# Designing an antibody Fv against methylglyoxal synthase

The target was methylglyoxal synthase: MKTIALVAHDKQKVNMAEWANKNRAILGKYNLVGTEGTCETVNSVTGLNIDPLGHGPDGGDIVIANEVLQGNIDLIIFMIDVRTPHGHEHDIQTLLRICVLKNVPIALNKRSAELMFSSEMMKEKD

The starting binder, with each chain numbered sequentially, was: VH: EVQLQQSGAELVKPGASVKLSCTSSGFTLIKSLLQWVKQRPEEGLEWIGRILTLSGETKYDPKFQGKATITVDTSSNTAYLQLNSLTSEDTALYYCTRRDLTDNPGRIYWGQGTLVTVSA VL: DIQMTQSPASLSASVGETVTITCRASGNVSIFLSWFQQKQGKSPQLLVYSVSRLADGVPSRFSGSGSGTQYSLKINSLQPEDFGTYYCQHNVNELRTFGGGTKLEIK

Structure prediction before any mutation:
């Protein structure tokens, strides 16, 4: 079963939850992982079972990048906030580089996620 | 069988502190959302705050910042609420409540409540 | 922080009647709106989450609706077990605030 990582910065969590709620049927076909805060927000309204990653606080993008390196993530939806300085901007660039190296699709905003989920590739189960 | 068992009633003096416990049986507190809720006699519900048990991250209603501290010991399946600098306004019934972050959000468990009475 | 205003504060109704309780938020709460029921002397119980989704075991005579800042809980054909106090709650941005409650009493 393919694995999708769902991550949102704080100001994007409402957008993530609304998008995930609209796409519950498609998302329910996949193994879902995310950061603990994203799980709290999204699972509470959608009933999806996004599994929080068991790694420490901070640097959720580093935790995701490590899972990509290990071959454990097949697609990433990471709704970023570019208006609030986070101090982790290099961590996002590292994740992007790793996604290129491992050929893992990544959507950084809602519109990209919508386009990805309209594709025939998302209808393949195995 | 899933249960949240809260510690017994407390009678305390103004200015003191109290620490309430909430022990889980039938499930572990790993990957949980655990919350505390206050209800003064014949009044409504007030949300105090929550802890995410995997990371230990807490958030509180601003009213309770500095008043309340939520902690968890996952090895004993027990969560705690500490209340400081008690006044008569803190006399209330305190509930713990829990859900598994990965489970149906309609499946929420509540403790039986712990009465704290602050008496001069 | 988003505040929740419930109305009415109390309501008397007979078995078999239909009632509606409303909840207004001081800011947009989107799909992050829940309803709780508390019977006398008991812990609260979740009735509805995500505006309109019933919690496990909740009868279909309960229904939630609304969007933005205005939300409602409707109870069709009241039963004796439905009397108690109802609270709305938002859970936007990992914070939670209850409304002031609506006491539903038998007439």
């Amino acid at each position: 079963m393919k694995t999708i990582a769902l991550v949102a910065h704080d100001k994007q969590k409402v957008n993530m939850a609304e998008w995930a709620n609209k796409n519950r049927a498609i998302l329910g076909k996949y193994n879902l992982v995310g950061t603990e805060g994203t799980c709290e927000t999204v699972n509470s309204v959608t009933g999806l079972n996004i599994d929080p990653l068991g790694h420490g606080p901070d640097g959720g993008d580093i935790v995701i990048a490590n899972e990509v390196l290990q071959g454990n993530i097949d697609l990433i939806i990471f709704m970023i906030d570019v208006r609030t300085p986070h101090g982790h901007e290099h961590d996002i660039q590292t994740l992007l580089r790793i996604c290129v190296l491992k050929n893992v699709p990544i959507a950084l905003n809602k519109r990209s996620a919508e386009l990805m989920f309209s594709s025939e590739m998302m209808k393949e189960k195995d | 069988e899933v249960q949240l068992q809260q510690s017994g009633a407390e009678l305390v003096k103004p200015g003191a502190s109290v620490k309430l416990s909430c022990t889980s049986s039938g499930f572990t507190l790993i990957k949980s959302l655990l919350q505390w809720v206050k209800q003064r006699p014949e009044e409504g519900l007030e949300w105090i705050g929550r802890i995410l048990t995997l990371s230990g991250e807490t958030k509180y209603d601003p009213k309770f910042q500095g008043k309340a501290t939520i902690t968890v010991d996952t090895s004993s399946n027990t969560a705690y609420l500490q209340l400081n600098s008690l006044t008569s306004e803190d006399t209330a019934l305190y509930y713990c409540t829990r859900r598994d972050l990965t489970d149906n959000p309609g499946r929420i468990y509540w403790g039986q409540g712990t009465l704290v009475t602050v008496s001069a | 922080d988003i505040q929740m205003t419930q109305s009415p504060a109390s309501l008397s109704a007979s078995v078999g009647e239909t009632v509606t309780i409303t909840c207004r938020a001081s800011g947009n709460v989107s799909i992050f709106l829940s309803w709780f029921q508390q019977k006398q002397g008991k812990s609260p119980q979740l009735l509805v989450y995500s505006v309109s989704r019933l919690a496990d075991g909740v009868p279909s005579r309960f229904s939630g609706s609304g969007s933005g800042t205005q939300y409602s809980l409707k109870i069709n054909s009241l039963q004796p077990e439905d009397f108690g106090t109802y609270y709305c709650q938002h859970n936007v941005n990992e914070l939670r605030t209850f409304g002031g409650g609506t006491k539903l009493e038998i007439k």

Every structure and binding outcome we discuss came from computation rather than measurement.

## The light chain near R24

We began with L:R53I (L: and H: mark the binder's light and heavy chains; unprefixed residues are the target's). The arginine hydrogen-bonded to N21 and the backbones of V45 and T46, while lying against the like-charged R24. Introduced into the binder, the substitution left predicted affinity conserved, so we kept the starting design. Isoleucine only grazed R24 and V45; perhaps relief from repulsion offset the lost bonds.

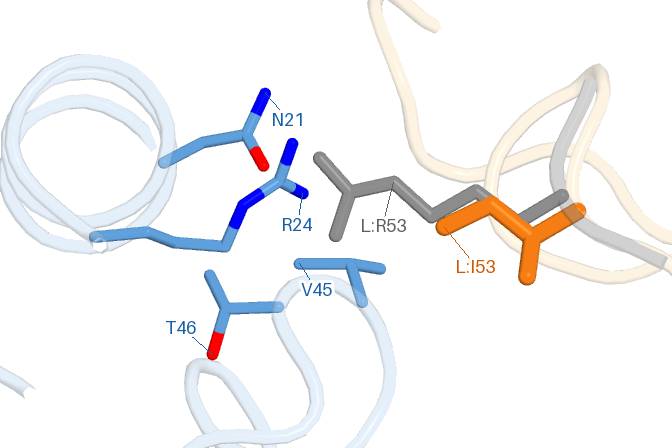
L:R53I near N21, R24, V45 and T46, with the old side chain gray, the new one orange and target residues blue. In every panel, a dashed line is a polar contact in that particular model; the discussion ignores those that don't recur across predictions.

## The heavy chain around E36 and E40

Next came H:L101F, where leucine rested against E40 and bonded to N43 through its backbone. Following this substitution, the modelled complex showed unchanged binding, and leucine stayed. The ring preserved those contacts and reached E36, C39 and P52, so there seemed to be room here but little reward for filling it.

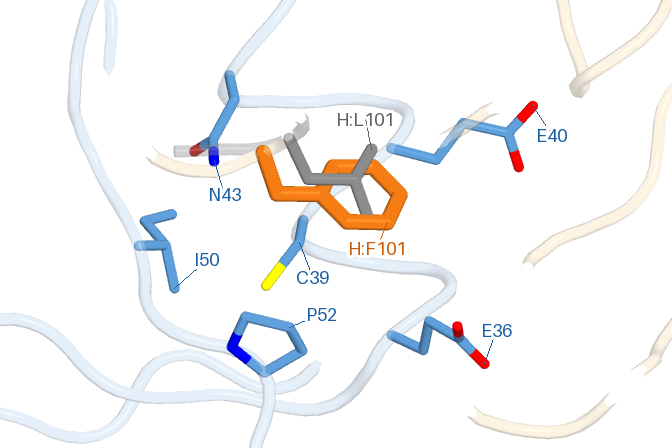
H:L101F with E36, C39, E40, N43, I50 and P52.

Then we tried H:L54M. This leucine lay against E36, P52 and G54, with a backbone hydrogen bond to E36. The variant looked like a better binder in the predictions and became the current lead. Methionine held on to E36 and P52, while H:S55 and H:E57 now met H55. Its flexible side chain may have let the loop settle closer.

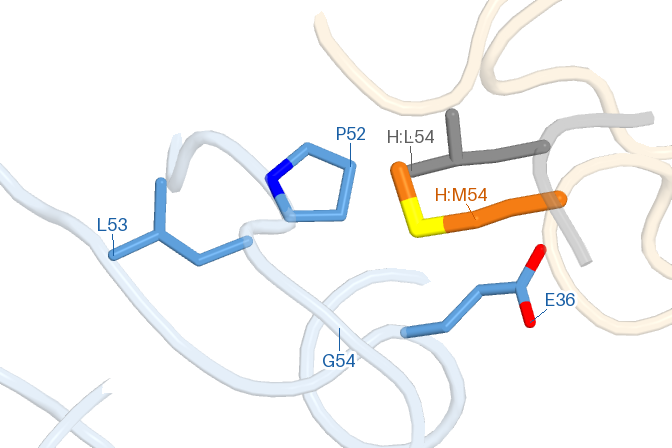
H:L54M with E36, P52, L53 and G54.

Step four, H:R99L, replaced an arginine that leaned on S44. In comparison to the current lead, predicted affinity showed no change, and arginine was retained. Leucine made no lasting contact with the target, suggesting that the S44 contact contributed little.

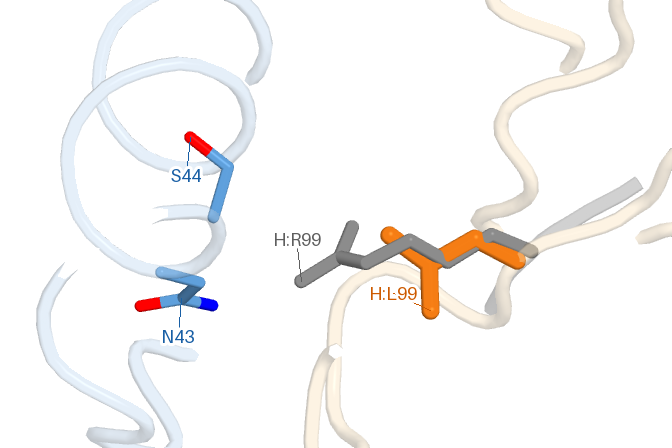
H:R99L with N43 and S44.

With H:L52N, we changed a leucine nestled against E36 and E40. Engineered into the current lead, it loosened predicted binding greatly and was dropped. Asparagine hydrogen-bonded to E36, but the backbone bonds from H:M54 and H:S55 to that glutamate disappeared. Even a glutamate has a nonpolar stem, and leucine probably covered those stems while holding the loop in position.

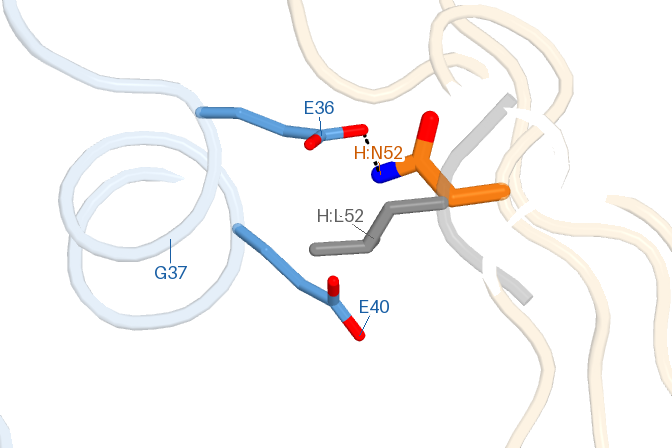
H:L52N with E36, G37 and E40.

## The light chain around V45

We turned to L:Y49R, at a framework tyrosine that only brushed S44 and V45. This variant was predicted to bind less tightly than the current lead, so we set it aside. Arginine skimmed S44 through G47, while H:P105 left S44 and L:R53 lost its bond to V45. The tyrosine may have been supporting its neighbors.

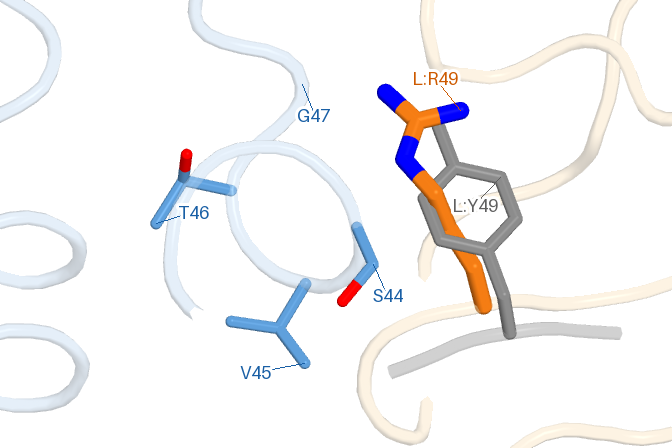
L:Y49R with S44, V45, T46 and G47.

Next door, L:S50Y replaced a serine that touched V45 and hydrogen-bonded to its backbone. The substitution severely compromised predicted affinity and was discarded. The complex could not be modelled reliably, so we had no new contacts to read; a bulky ring plausibly did not fit so close to the helix.

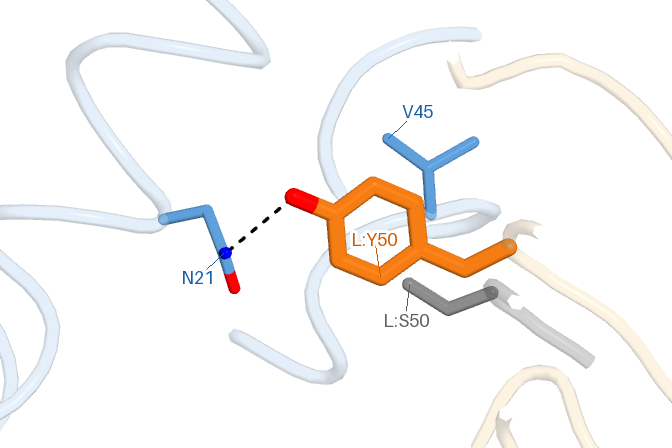
L:S50Y with N21 and V45.

Step eight was L:I31L, where isoleucine sat against E18, N21 and V45. Following the substitution, the complex showed improved predicted binding, and this became the current lead. Leucine touched the same residues, so its contacts alone did not explain the gain. Moving the branch point may have adjusted the docking: H:R99 replaced H:R50 in a salt bridge to E40, and H:R99 and H:D103 bonded to N43 in place of H:L101.

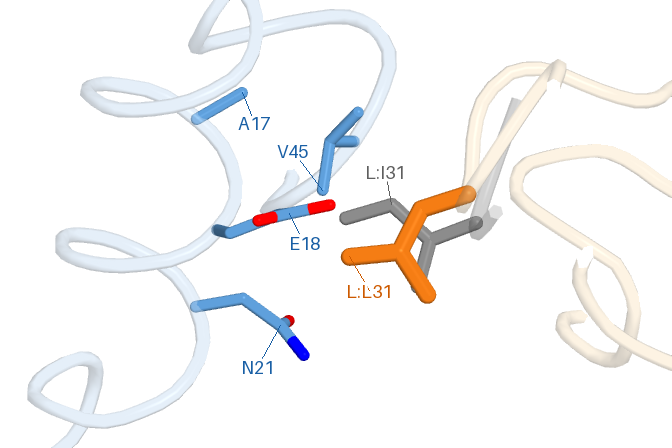
L:I31L with A17, E18, N21 and V45.

We then tested L:Y49H, the tyrosine now just grazing S44. The variant looked like a worse binder in the model, and tyrosine stayed. Histidine also grazed S44, but H:E57 left H55, and H:R99 ceded E40 and N43 to H:R50 and H:L101. Taken with the arginine result, this suggested that tyrosine's larger ring helped position the loops.

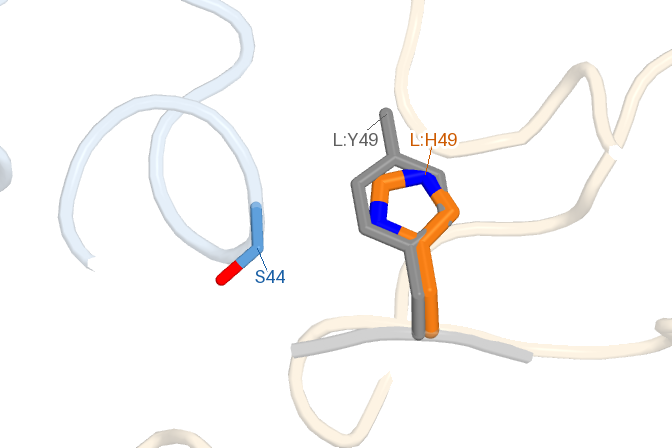
L:Y49H with S44.

## The third heavy-chain loop and its neighbors

H:N104P altered an asparagine with no persistent target contact. Compared with the current lead, it showed no change in predicted affinity and was not adopted. Proline likewise stayed clear of the target, and the bonds to E40 and N43 switched partners, apparently at no net cost.

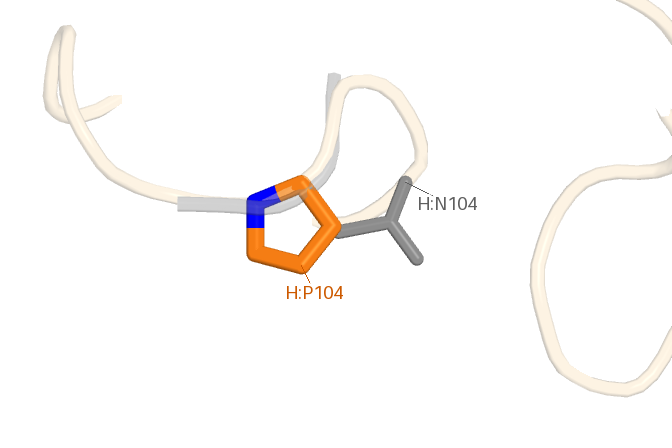
Close-up of H:N104P, with no target residue near enough to draw.

The next step combined H:L33I and H:D103G. The leucine touched E40, and the aspartate's backbone bonded to N43. Together they preserved predicted binding, and neither was carried forward. Both contacts survived, as we might expect for a similar hydrophobe and a bond needing no side chain. Elsewhere, gains such as H:L101 reaching C39 and P52 may have balanced losses such as the H:M54 bond to E36.

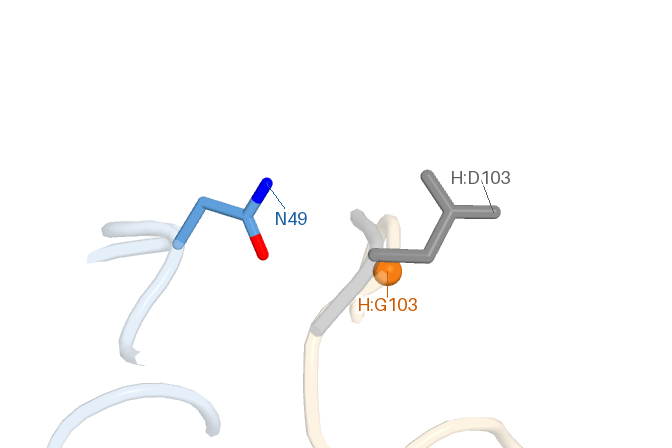
H:D103G with N49.

Then we paired H:T102R with H:N104P. The threonine skimmed N49 through P52, while the asparagine had no regular partner. This variant was predicted to bind more tightly, and both substitutions entered the current lead. Arginine settled against D51 and P52, and proline lightly met N43 and G47. Since proline alone had been neutral, the likelier contributor was arginine, long and positive beside the acidic D51, though it may have needed the stiffer loop.

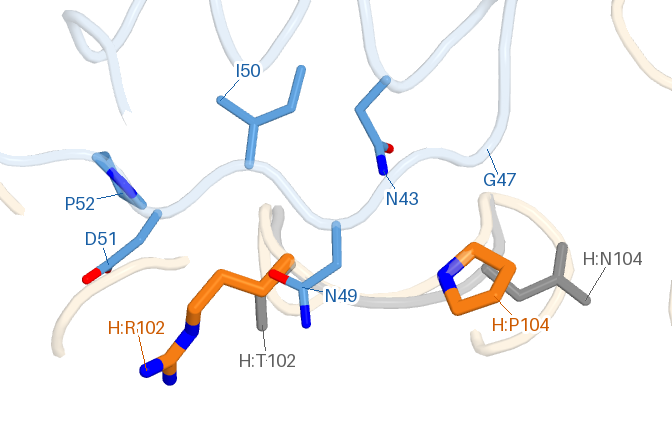
H:T102R and H:N104P with N43, G47, N49, I50, D51 and P52.

## Beside N21 and R24

We returned to the light chain with L:R53K. Arginine still bonded to N21 and the V45 backbone, and lay against R24. With lysine introduced, predicted affinity was conserved, and the current lead stood. Lysine kept those bonds and the nearby like charge, so it seemed a fair chemical stand-in.

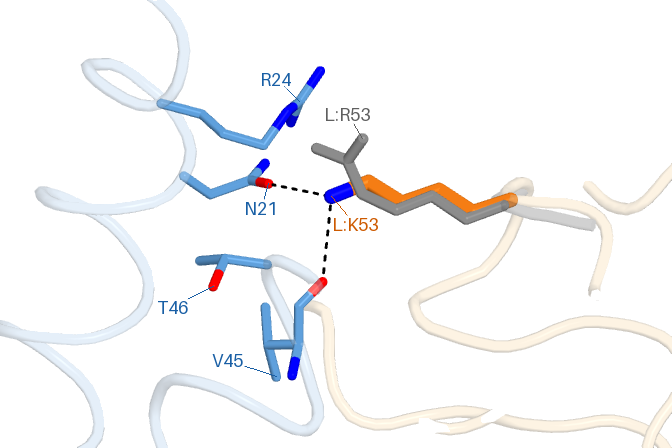
L:R53K with N21, R24, V45 and T46.

L:R53Q exchanged that same arginine, with its links to N21, R24 and V45, for a neutral amide. The modelled complex showed unchanged binding, and arginine again stayed. Glutamine merely brushed R24. As isoleucine had suggested, the bonds here seemed to bring little net benefit.

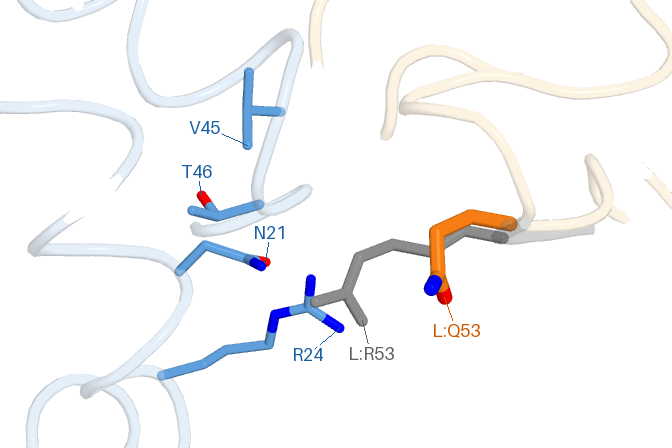
L:R53Q with N21, R24, V45 and T46.

## Across the two chains

Another step joined H:R102L and L:F32I. The arginine lay against D51 and P52, while the phenylalanine spanned V14, A17, T41 and V45. In the predictions, this looked like a far worse binder, and we kept neither substitution. Leucine reached only N49 and isoleucine only V45, and the H:R50 bridge to E40 vanished. Uncovering the nonpolar patch was a plausible cause, but we could not divide the blame between the substitutions.

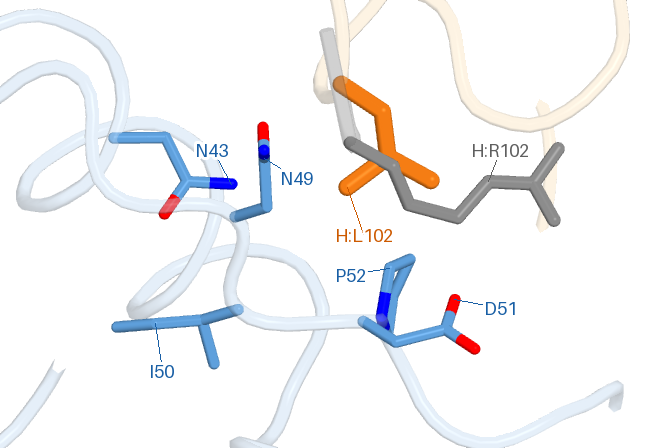
H:R102L with N43, N49, I50, D51 and P52.

H:R50K changed an arginine that formed a salt bridge with E40. Compared with the current lead, the binder showed no change in predicted affinity, so arginine remained. Lysine kept the bridge and rested against E40, suggesting that either positive side chain could serve.

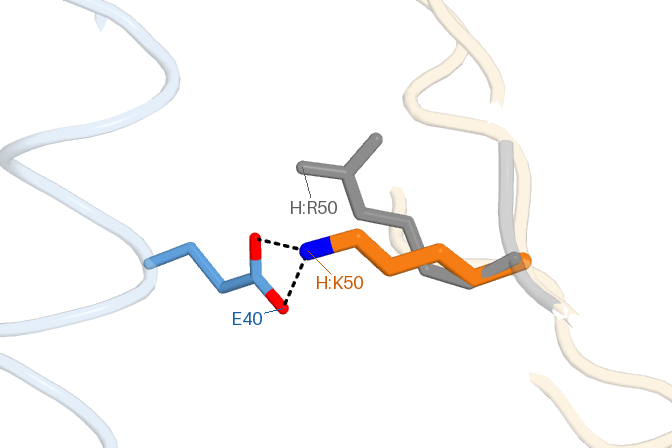
H:R50K with E40.

## What this target asked of a binder

The best design carried H:L54M, L:I31L, H:T102R and H:N104P. It had a confidently modelled interface and was predicted to bind far better than the start.

Its sequence was: VH: EVQLQQSGAELVKPGASVKLSCTSSGFTLIKSLLQWVKQRPEEGLEWIGRILTMSGETKYDPKFQGKATITVDTSSNTAYLQLNSLTSEDTALYYCTRRDLRDPPGRIYWGQGTLVTVSA VL: DIQMTQSPASLSASVGETVTITCRASGNVSLFLSWFQQKQGKSPQLLVYSVSRLADGVPSRFSGSGSGTQYSLKINSLQPEDFGTYYCQHNVNELRTFGGGTKLEIK

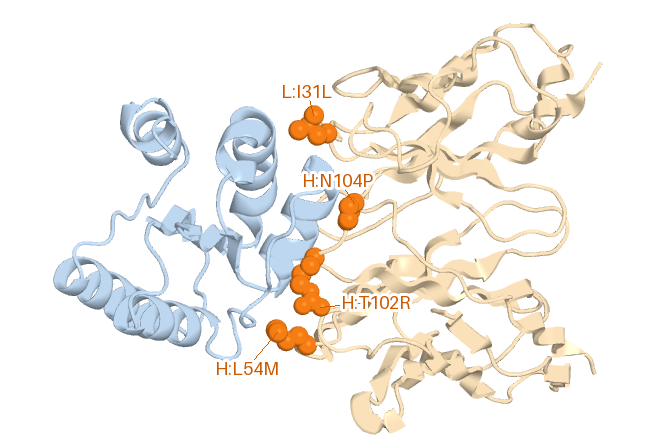
The final complex, with the target pale blue, the binder pale orange and side chains differing from the start as orange spheres.

The predictions favored nonpolar cover around E36 and P52, from leucine at H:52 and methionine at H:54, with backbone hydrogen bonds to E36. Around V45, they favored leucine at L:31, a small serine at L:50 and tyrosine at L:49, with L:F32 spanning the nonpolar patch.

The preferred model also met acidic residues with positive ones: H:R50 and L:R96 at E40, and H:K31 and H:R102 at D51, the latter alongside proline at H:104. Lysine served equally at H:50, while L:53, H:99 and H:101 tolerated the substitutions tried without gaining from them.

Above all, the predictions argued against polar asparagine at H:52, a bulky ring at L:50, and shrinking L:F32 and H:R102 together. They also disfavored arginine or histidine at L:49, despite that position's light contact with the target.